Student: The target is hydrogenase maturation factor HypC: MCLAIPAEVTKLLPDEMAIVSIDGVSKEISVALIEDLAVGDYVIIHVGYALTKIDPEEARRTLELLRELSTEGQGAAS

The starting antibody Fv, numbered sequentially along its heavy chain (HC) and light chain (LC), is: VH: EVQLVQSGAEVKKPGSSVKVSCKASGGTFRGVLVSWVRQAPGQGLEWMGGIFADIGLINYAQKFQGRVTITADESTSTAYMELSSLRSEDTAVYYCARASLVEKPFALDSWGQGTLVTVSS VL: NFMLTQPHSVSESPGKTVTISCTRSSGSRITRNLYWYQQRPGSAPTTVIYRGDNRPSGVPDRFSGSIDSSSNSASLTISGLKTEDEADYYCQSIDSSHLAFVFGGGTKLTVL

In silico complex, binder last:
């Protein structure tokens, strides 16, 4: 299952790049597709790109769903 | 390198629906936007919508919202576009086109051959 | 929510240079999310410029793209015109607020 991952912009970088935080983990991504991005904005990321800005409340709900999915029983054969 | 093969031409009556398929070969849907673009006779290109199949993200042009449905089947590498409530103005060639985030970000570099949909009474 | 405006047609002689403009509507600034496509009659479009000024491999270096922020426009320039350059040309950008593609109206290039 692949889900669109929300992330918070923590730092703007040169050359259409930014640092984002995904559940406390920092990552450098391209923001070349996004107009008027600011630190504190939330974005959907995919394959190293920010695709669009999203509402912070929506981002929080999505992150909560992702945490719930990761804590569902994980059966591993063996 | 990636080839997109679309379903064949269709003749439809007003008020009906059409579903056009677009099968990709030589690639995956990971990090790929499949867009649908139409072109009425003698007219320009008009974007209808697109899908990132791997994450289930779908966006539609406002003009087609409510009439267009875009889906994909990752197991068969096939995207679909269905347009409902057809009118004569919907007579056009319908293209699927592919953009990869990895190579030439968001450039529509691979296009299907086009599917002529004729809406006539 | 913006529009891209192109001239309906342009013409020029073989060996000369032509420039096709693409102007983004006021109220928003043109960006490097600007793409150019060539479409010959009966064929699907092909990419000639991506991200404002980049050429895909296989596209001749006589094709070039540029962005002019002061006029809020992009240009496709074709030097050393050849008869095979006769085609329709479309600019395209991305409305990032809706993740939506926006095409210009297209320009018919005639080489006489």
């Amino acid at each position: 299952m692949c889900l669109a991952i929300p992330a918070e912009v923590t730092k703007l970088l040169p050359d259409e790049m930014a640092i984002v935080s995904i559940d406390g983990v920092s990552k450098e991504i391209s923001v070349a597709l996004i107009e008027d991005l600011a630190v504190g904005d939330y974005v959907i990321i995919h394959v190293g790109y920010a695709l669009t800005k999203i509402d912070p409340e929506e981002a929080r709900r999505t992150l909560e769903l992702l945490r719930e999915l990761s804590t569902e029983g994980q059966g591993a054969a063996s | 390198e990636v080839q997109l093969v679309q379903s064949g031409a269709e003749v439809k009556k007003p008020g009906s629906s059409v579903k056009v398929s677009c099968k990709a070969s030589g690639g995956t849907f990971r990090g790929v936007l499949v867009s649908w673009v139409r072109q009425a006779p003698g007219q320009g290109l008009e974007w209808m919508g697109g899908i990132f199949a791997d994450i289930g993200l779908i966006n539609y042009a406002q003009k087609f919202q409510g009439r267009v449905t875009i889906t994909a089947d990752e197991s068969t590498s096939t995207a679909y576009m269905e347009l409902s409530s057809l009118r004569s103005e919907d007579t056009a060639v319908y293209y699927c086109a592919r953009a990869s985030l990895v190579e030439k970000p968001f450039a529509l570099d691979s296009w299907g051959q086009g599917t002529l949909v004729t809406v006539s009474s | 929510n913006f529009m891209l405006t192109q001239p309906h047609s342009v013409s020029e002689s073989p060996g000369k240079t032509v420039t096709i403009s693409c102007t983004r509507s006021s109220g928003s600034r043109i960006t490097r999310n600007l793409y150019w496509y060539q479409q010959r009659p009966g064929s699907a479009p092909t990419t000639v410029i991506y991200r404002g000024d980049n050429r895909p491999s296989g596209v001749p270096d006589r094709f070039s793209g540029s962005i002019d922020s002061s006029s809020n426009s992009a240009s496709l320039t074709i030097s050393g015109l050849k008869t095979e350059d006769e085609a329709d040309y479309y600019c395209q950008s991305i409305d990032s607020s809706h993740l939506a593609f926006v095409f210009g109206g297209g320009t018919k290039l005639t080489v006489l």

Tutor: The complexes are computed models, and the binding outcomes are predictions drawn from them, not measurements.

Student: HC Phe52, in CDR-H2, rests against target His46 and Leu51. What does p.Phe52His do?

Tutor: The modelled interface deteriorates sharply, and no reliable pose emerges. A smaller, more polar ring is probably a poor partner for the target's leucine. The starting design remains the current lead.

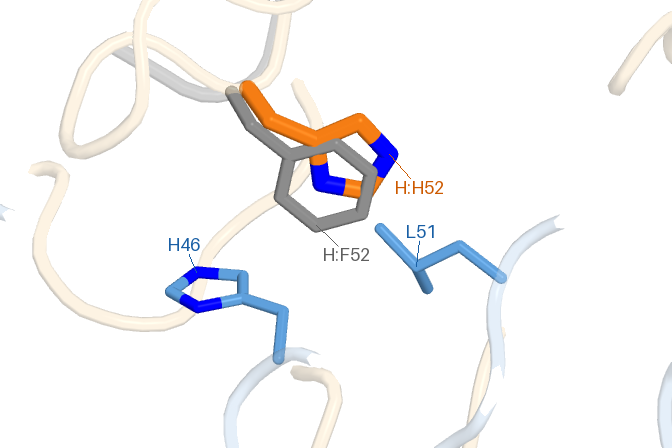
HC p.Phe52His beside target His46 and Leu51, with the old side chain gray, the new one orange and target residues blue. Throughout, dashed lines are the polar contacts of just the one model drawn; only those that persist from model to model count as bonds in the text.

Student: HC Gly31, in CDR-H1, only grazes target His46 and Val47. What about p.Gly31Ala?

Tutor: The interface is essentially unchanged, so the edit is not kept. The new methyl group meets target Val47, while HC Phe106 gains target Tyr49 and HC Leu101 loses target Leu51. These shifts may cancel out.

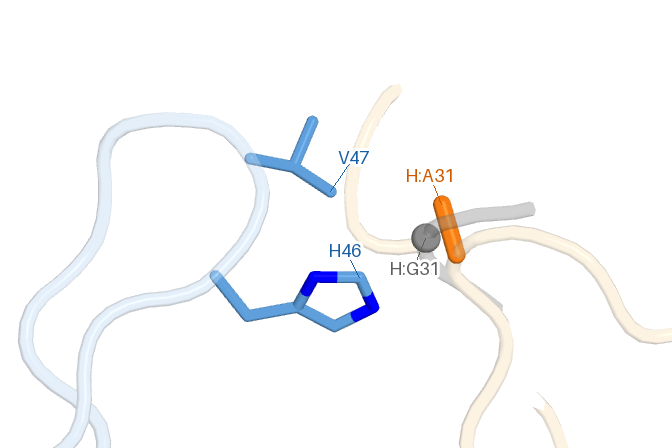
HC p.Gly31Ala near target His46 and Val47.

Student: LC Ser96, in CDR-L3, lies against target Ile34 and hydrogen-bonds to the backbone of target Glu35, while its own backbone bonds to target Thr52. How does p.Ser96His fare?

Tutor: The modelled interface deteriorates. Histidine keeps the Ile34 and Thr52 contacts and adds packing and a backbone bond with target Leu33, but loses the bond to Glu35. The small hydroxyl seems to fit better.

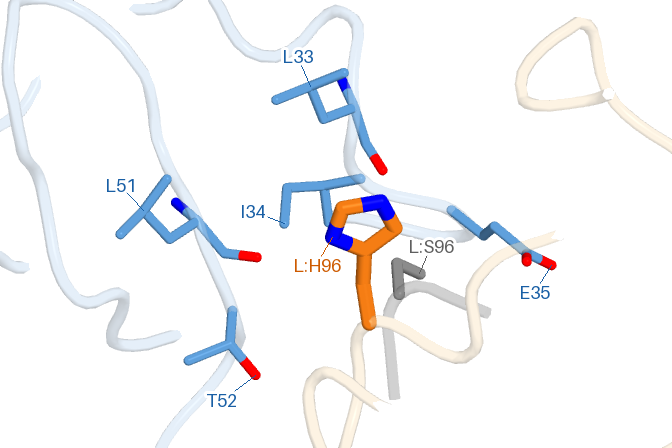
LC p.Ser96His among target Leu33, Ile34, Glu35, Leu51 and Thr52.

Student: Back at HC Gly31, on the fringe of target His46 and Val47, what happens with p.Gly31Ile?

Tutor: Here the interface deteriorates, and the binder cannot be placed with confidence. Since alanine is tolerated, the branched bulk may be too much.

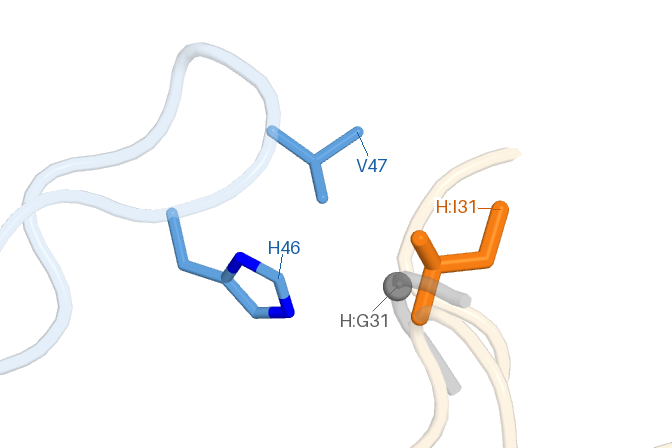
HC p.Gly31Ile near target His46 and Val47.

Student: HC Asp54, in CDR-H2, touches target His46 and hydrogen-bonds to it. What follows from p.Asp54Tyr?

Tutor: A large deterioration, with no trustworthy pose. A short carboxylate is a natural partner for histidine, and a bulky phenol probably cannot reproduce its geometry.

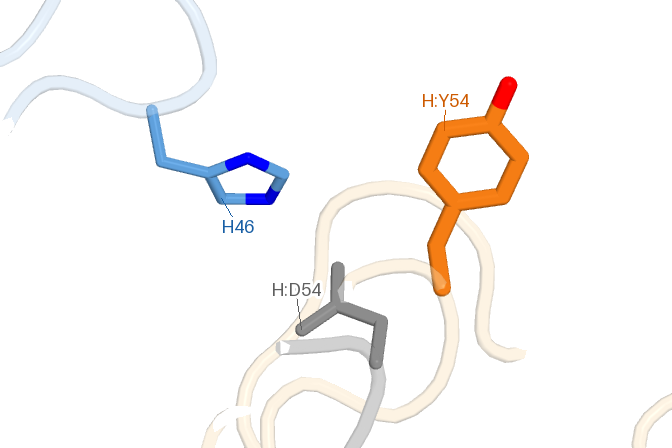
HC p.Asp54Tyr beside target His46.

Student: And if that partner of target His46 becomes aliphatic, with HC p.Asp54Ile?

Tutor: The modelled interface again deteriorates severely, leaving the pose uncertain. Isoleucine's side chain cannot hydrogen-bond, which suggests that packing alone is insufficient here.

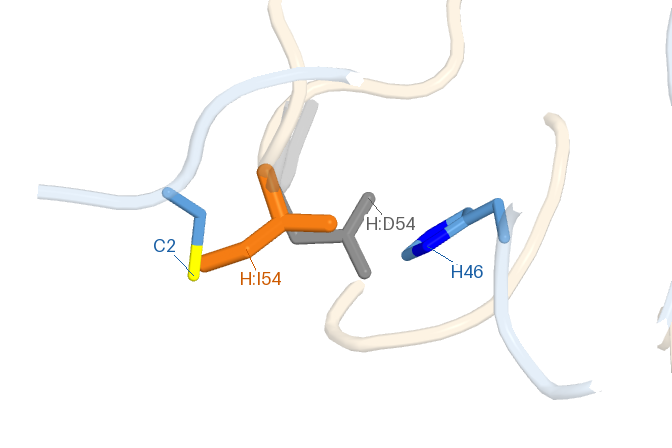
HC p.Asp54Ile laid onto the earlier design's pose, with target Cys2 and His46.

Student: LC Arg29, in CDR-L1, hardly reaches target Glu35. How does the trial of p.Arg29Ile go?

Tutor: The interface deteriorates, and no dependable pose is found. Such a marginal contact does not explain this, though losing a positive charge near an acidic target residue could contribute.

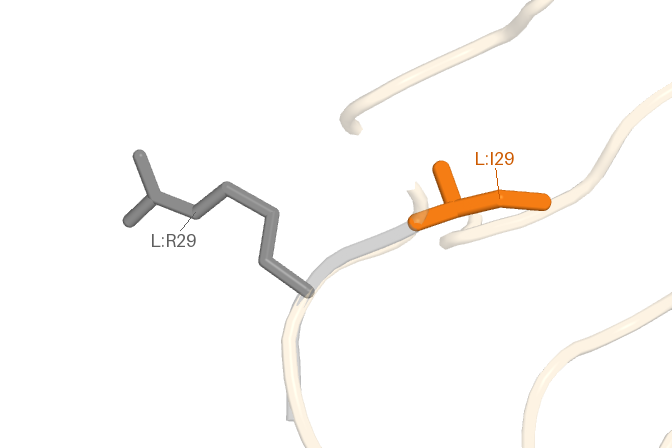
LC p.Arg29Ile laid onto the earlier design's pose, with no target residue close enough to draw.

Student: What if HC Asp54, with its bond to target His46, is instead given an amide by p.Asp54Gln?

Tutor: That also brings a steep deterioration and an unresolved pose. Glutamine can hydrogen-bond, but it is longer and neutral. Taken with tyrosine and isoleucine, it suggests a need for aspartate's charge, its short reach, or both.

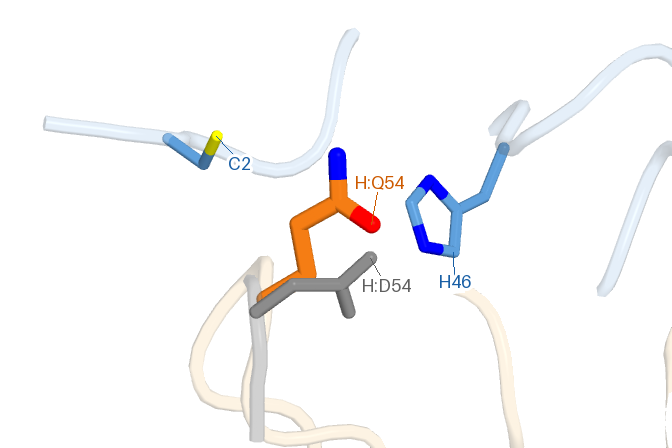
HC p.Asp54Gln laid onto the earlier design's pose, with target Cys2 and His46.

Student: HC Pro105, in CDR-H3, sits against target Tyr49. What does p.Pro105Leu bring?

Tutor: The modelled interface improves, and this variant becomes the current lead. Leucine still meets Tyr49. Elsewhere, HC Asp54 gains a backbone-to-backbone hydrogen bond with target Cys2, and HC Phe106 loses target Leu51. Replacing the rigid proline may let the loop settle while keeping a hydrophobic contact.

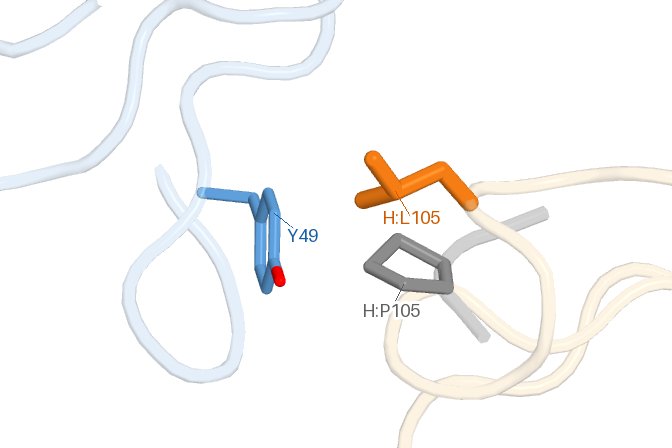
HC p.Pro105Leu beside target Tyr49.

Student: In the same loop, HC Val102 just brushes target Tyr49. What happens on adding p.Val102Gly?

Tutor: The interface holds about level, so valine stays. The glycine backbone hydrogen-bonds to Tyr49, and HC Leu105 reaches target Ala32 and Leu33. Extra loop flexibility may offset those gains.

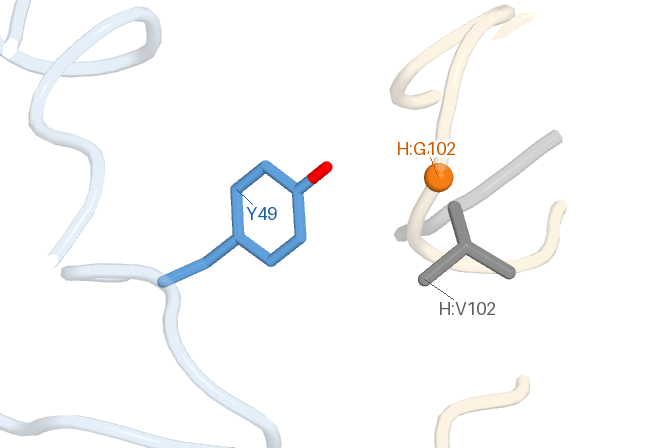
HC p.Val102Gly beside target Tyr49.

Student: LC Ser96 still contacts target Ile34, Glu35 and Thr52. How about p.Ser96Arg?

Tutor: Compared with the current lead, the interface deteriorates. Arginine lies against Ile34 and Glu35, but the serine's hydrogen bonds disappear. HC Leu105 also loses target Tyr49, and LC Asn33 and Arg51 lose bonds to the target backbone. As with histidine, a larger residue seems to disturb a close polar fit.

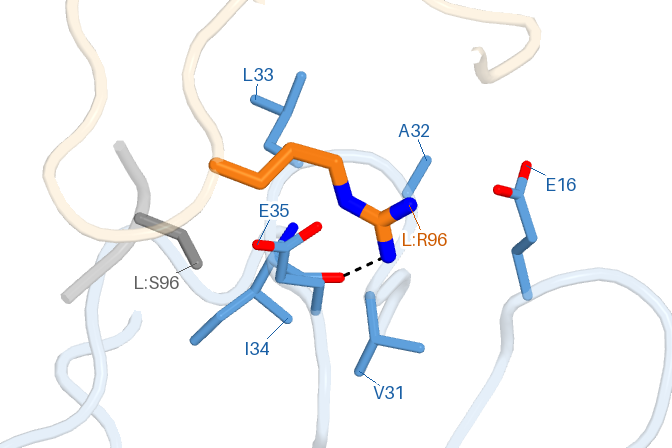
LC p.Ser96Arg with target Glu16 and the stretch from Val31 to Glu35.

Student: LC Leu99, also in CDR-L3, leans on target Leu51. What is the result of p.Leu99His?

Tutor: The modelled interface deteriorates greatly, with no convincing placement of the binder. A polar ring probably substitutes poorly for hydrophobic packing between leucines.

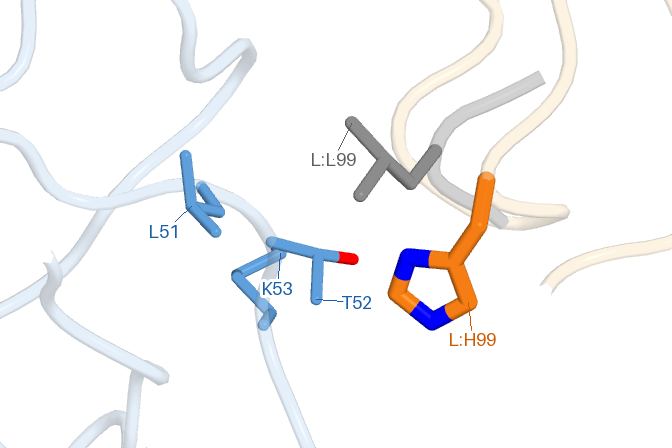
LC p.Leu99His laid onto the earlier design's pose, with target Leu51, Thr52 and Lys53.

Student: HC Leu101, in CDR-H3, touches target His46, Val47, Tyr49 and Leu51. What does p.Leu101Val do?

Tutor: It improves the modelled interface and joins HC p.Pro105Leu in the current lead. Valine gives up His46 but keeps the other contacts. HC Val102 now meets target Val47, HC Leu105 meets target Leu33, and LC Thr31 hydrogen-bonds to target Glu35.

In exchange, HC Phe52 leaves target His46, and the bonds from HC Asp54 to target Cys2 and from LC Asn33 to target Ala32 are lost. The shorter side chain may let neighbouring residues sit closer to the hydrophobic surface.

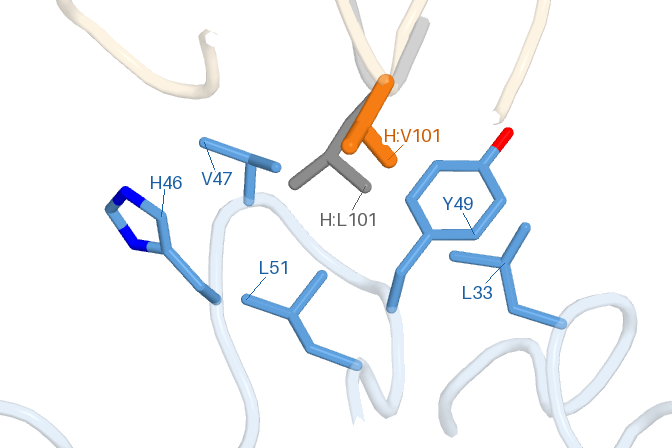
HC p.Leu101Val among target Leu33, His46, Val47, Tyr49 and Leu51.

Student: HC Gly31 still only skims target His46 and Val47. What about a polar residue, with p.Gly31Asn?

Tutor: The interface deteriorates. Asparagine hydrogen-bonds to His46, but HC Asp54 loses its packing there and HC Arg30 loses target Val47. The new bond apparently costs more than it brings, consistent with room for little beyond alanine.

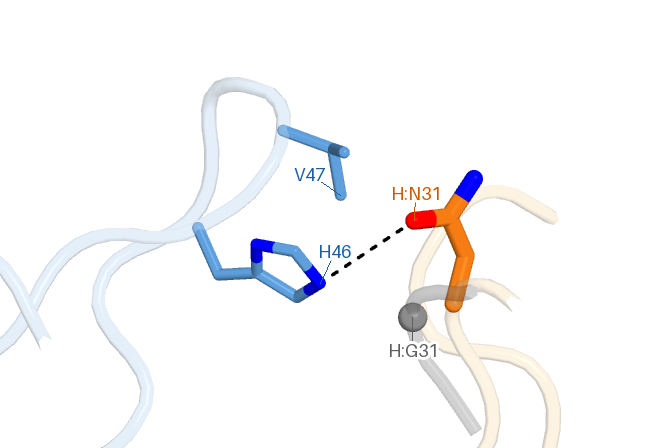
HC p.Gly31Asn near target His46 and Val47.

Student: HC Phe52 now rests on target Leu51 alone. How does p.Phe52Asp turn out?

Tutor: The deterioration is large, and no pose is credible. Putting a charge beside leucine is likely costly, and both this and the histidine variant point to a need for nonpolar bulk.

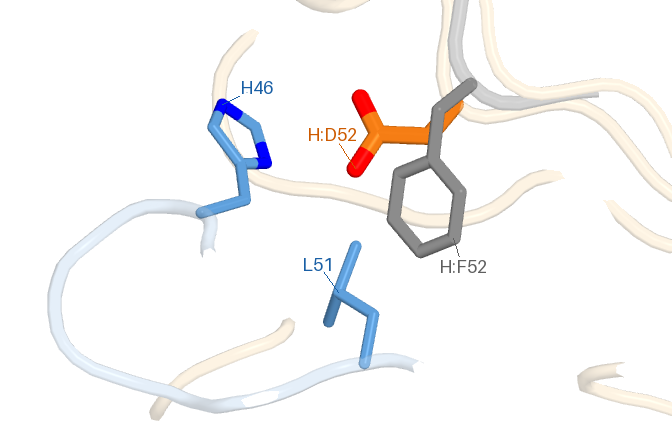
HC p.Phe52Asp beside target His46 and Leu51.

Student: HC Ile55, in CDR-H2, nestles against target Leu3, Ala4 and His46. What comes of p.Ile55Trp?

Tutor: The modelled interface deteriorates drastically, with the binder's position left in doubt. Tryptophan is hydrophobic too, but probably too large for the space beside the target's N-terminus.

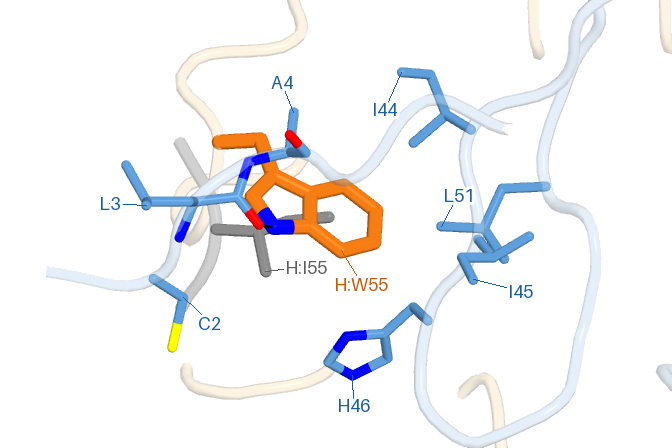
HC p.Ile55Trp with target Cys2 to Ala4, Ile44 to His46, and Leu51.

Student: HC Phe106, in CDR-H3, contacts target Leu33. What about p.Phe106Leu?

Tutor: The modelled interface improves, and the edit enters the current lead. Leucine keeps the Leu33 contact, while LC Asn33 gains a hydrogen bond to target Glu35 and LC Leu99 settles against target Thr52. A smaller hydrophobic side chain may allow the light chain a closer approach.

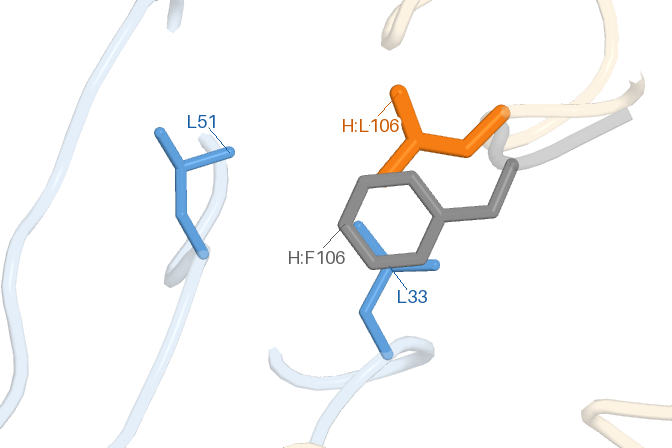
HC p.Phe106Leu beside target Leu33 and Leu51.

Student: Which design comes out best overall?

Tutor: The one carrying HC p.Leu101Val/p.Pro105Leu/p.Phe106Leu. Its interface is confidently modelled and greatly improved over the start. Its sequence is: VH: EVQLVQSGAEVKKPGSSVKVSCKASGGTFRGVLVSWVRQAPGQGLEWMGGIFADIGLINYAQKFQGRVTITADESTSTAYMELSSLRSEDTAVYYCARASVVEKLLALDSWGQGTLVTVSS VL: NFMLTQPHSVSESPGKTVTISCTRSSGSRITRNLYWYQQRPGSAPTTVIYRGDNRPSGVPDRFSGSIDSSSNSASLTISGLKTEDEADYYCQSIDSSHLAFVFGGGTKLTVL

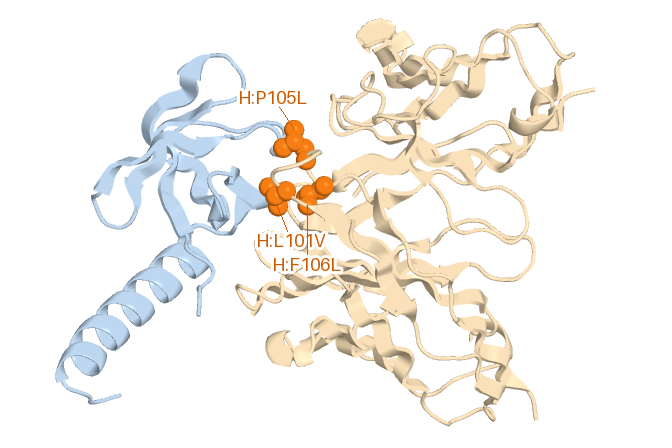
The whole final complex, with the target pale blue, the binder pale orange and the side chains that differ from the start as orange spheres.

Student: So what does this target want from a binder?

Tutor: The predictions favor modest aliphatic side chains in CDR-H3: valine at HC 101 against target Val47, Tyr49 and Leu51, leucine at HC 105 against target Ala32, Leu33 and Tyr49, and leucine at HC 106 against target Leu33. Target Leu51 also prefers nonpolar cover from HC Phe52 and LC Leu99, while HC Ile55 fits beside the target's N-terminus.

Around that patch, they favor short polar residues, with HC Asp54 bonding to target His46 and LC Ser96 to the backbone of target Glu35. In the final model, LC Arg24 forms a salt bridge with target Glu35, and LC Arg32 and Arg51 do so with target Glu16, although no trial tests those arginines.

The predictions argue against polar replacements at HC 52 or LC 99, replacing HC Asp54, making LC Arg29 hydrophobic, adding bulk at HC 55 or LC 96, and going beyond alanine at HC 31. They favor a close fit across neighbouring loops over a larger side chain or an isolated new hydrogen bond.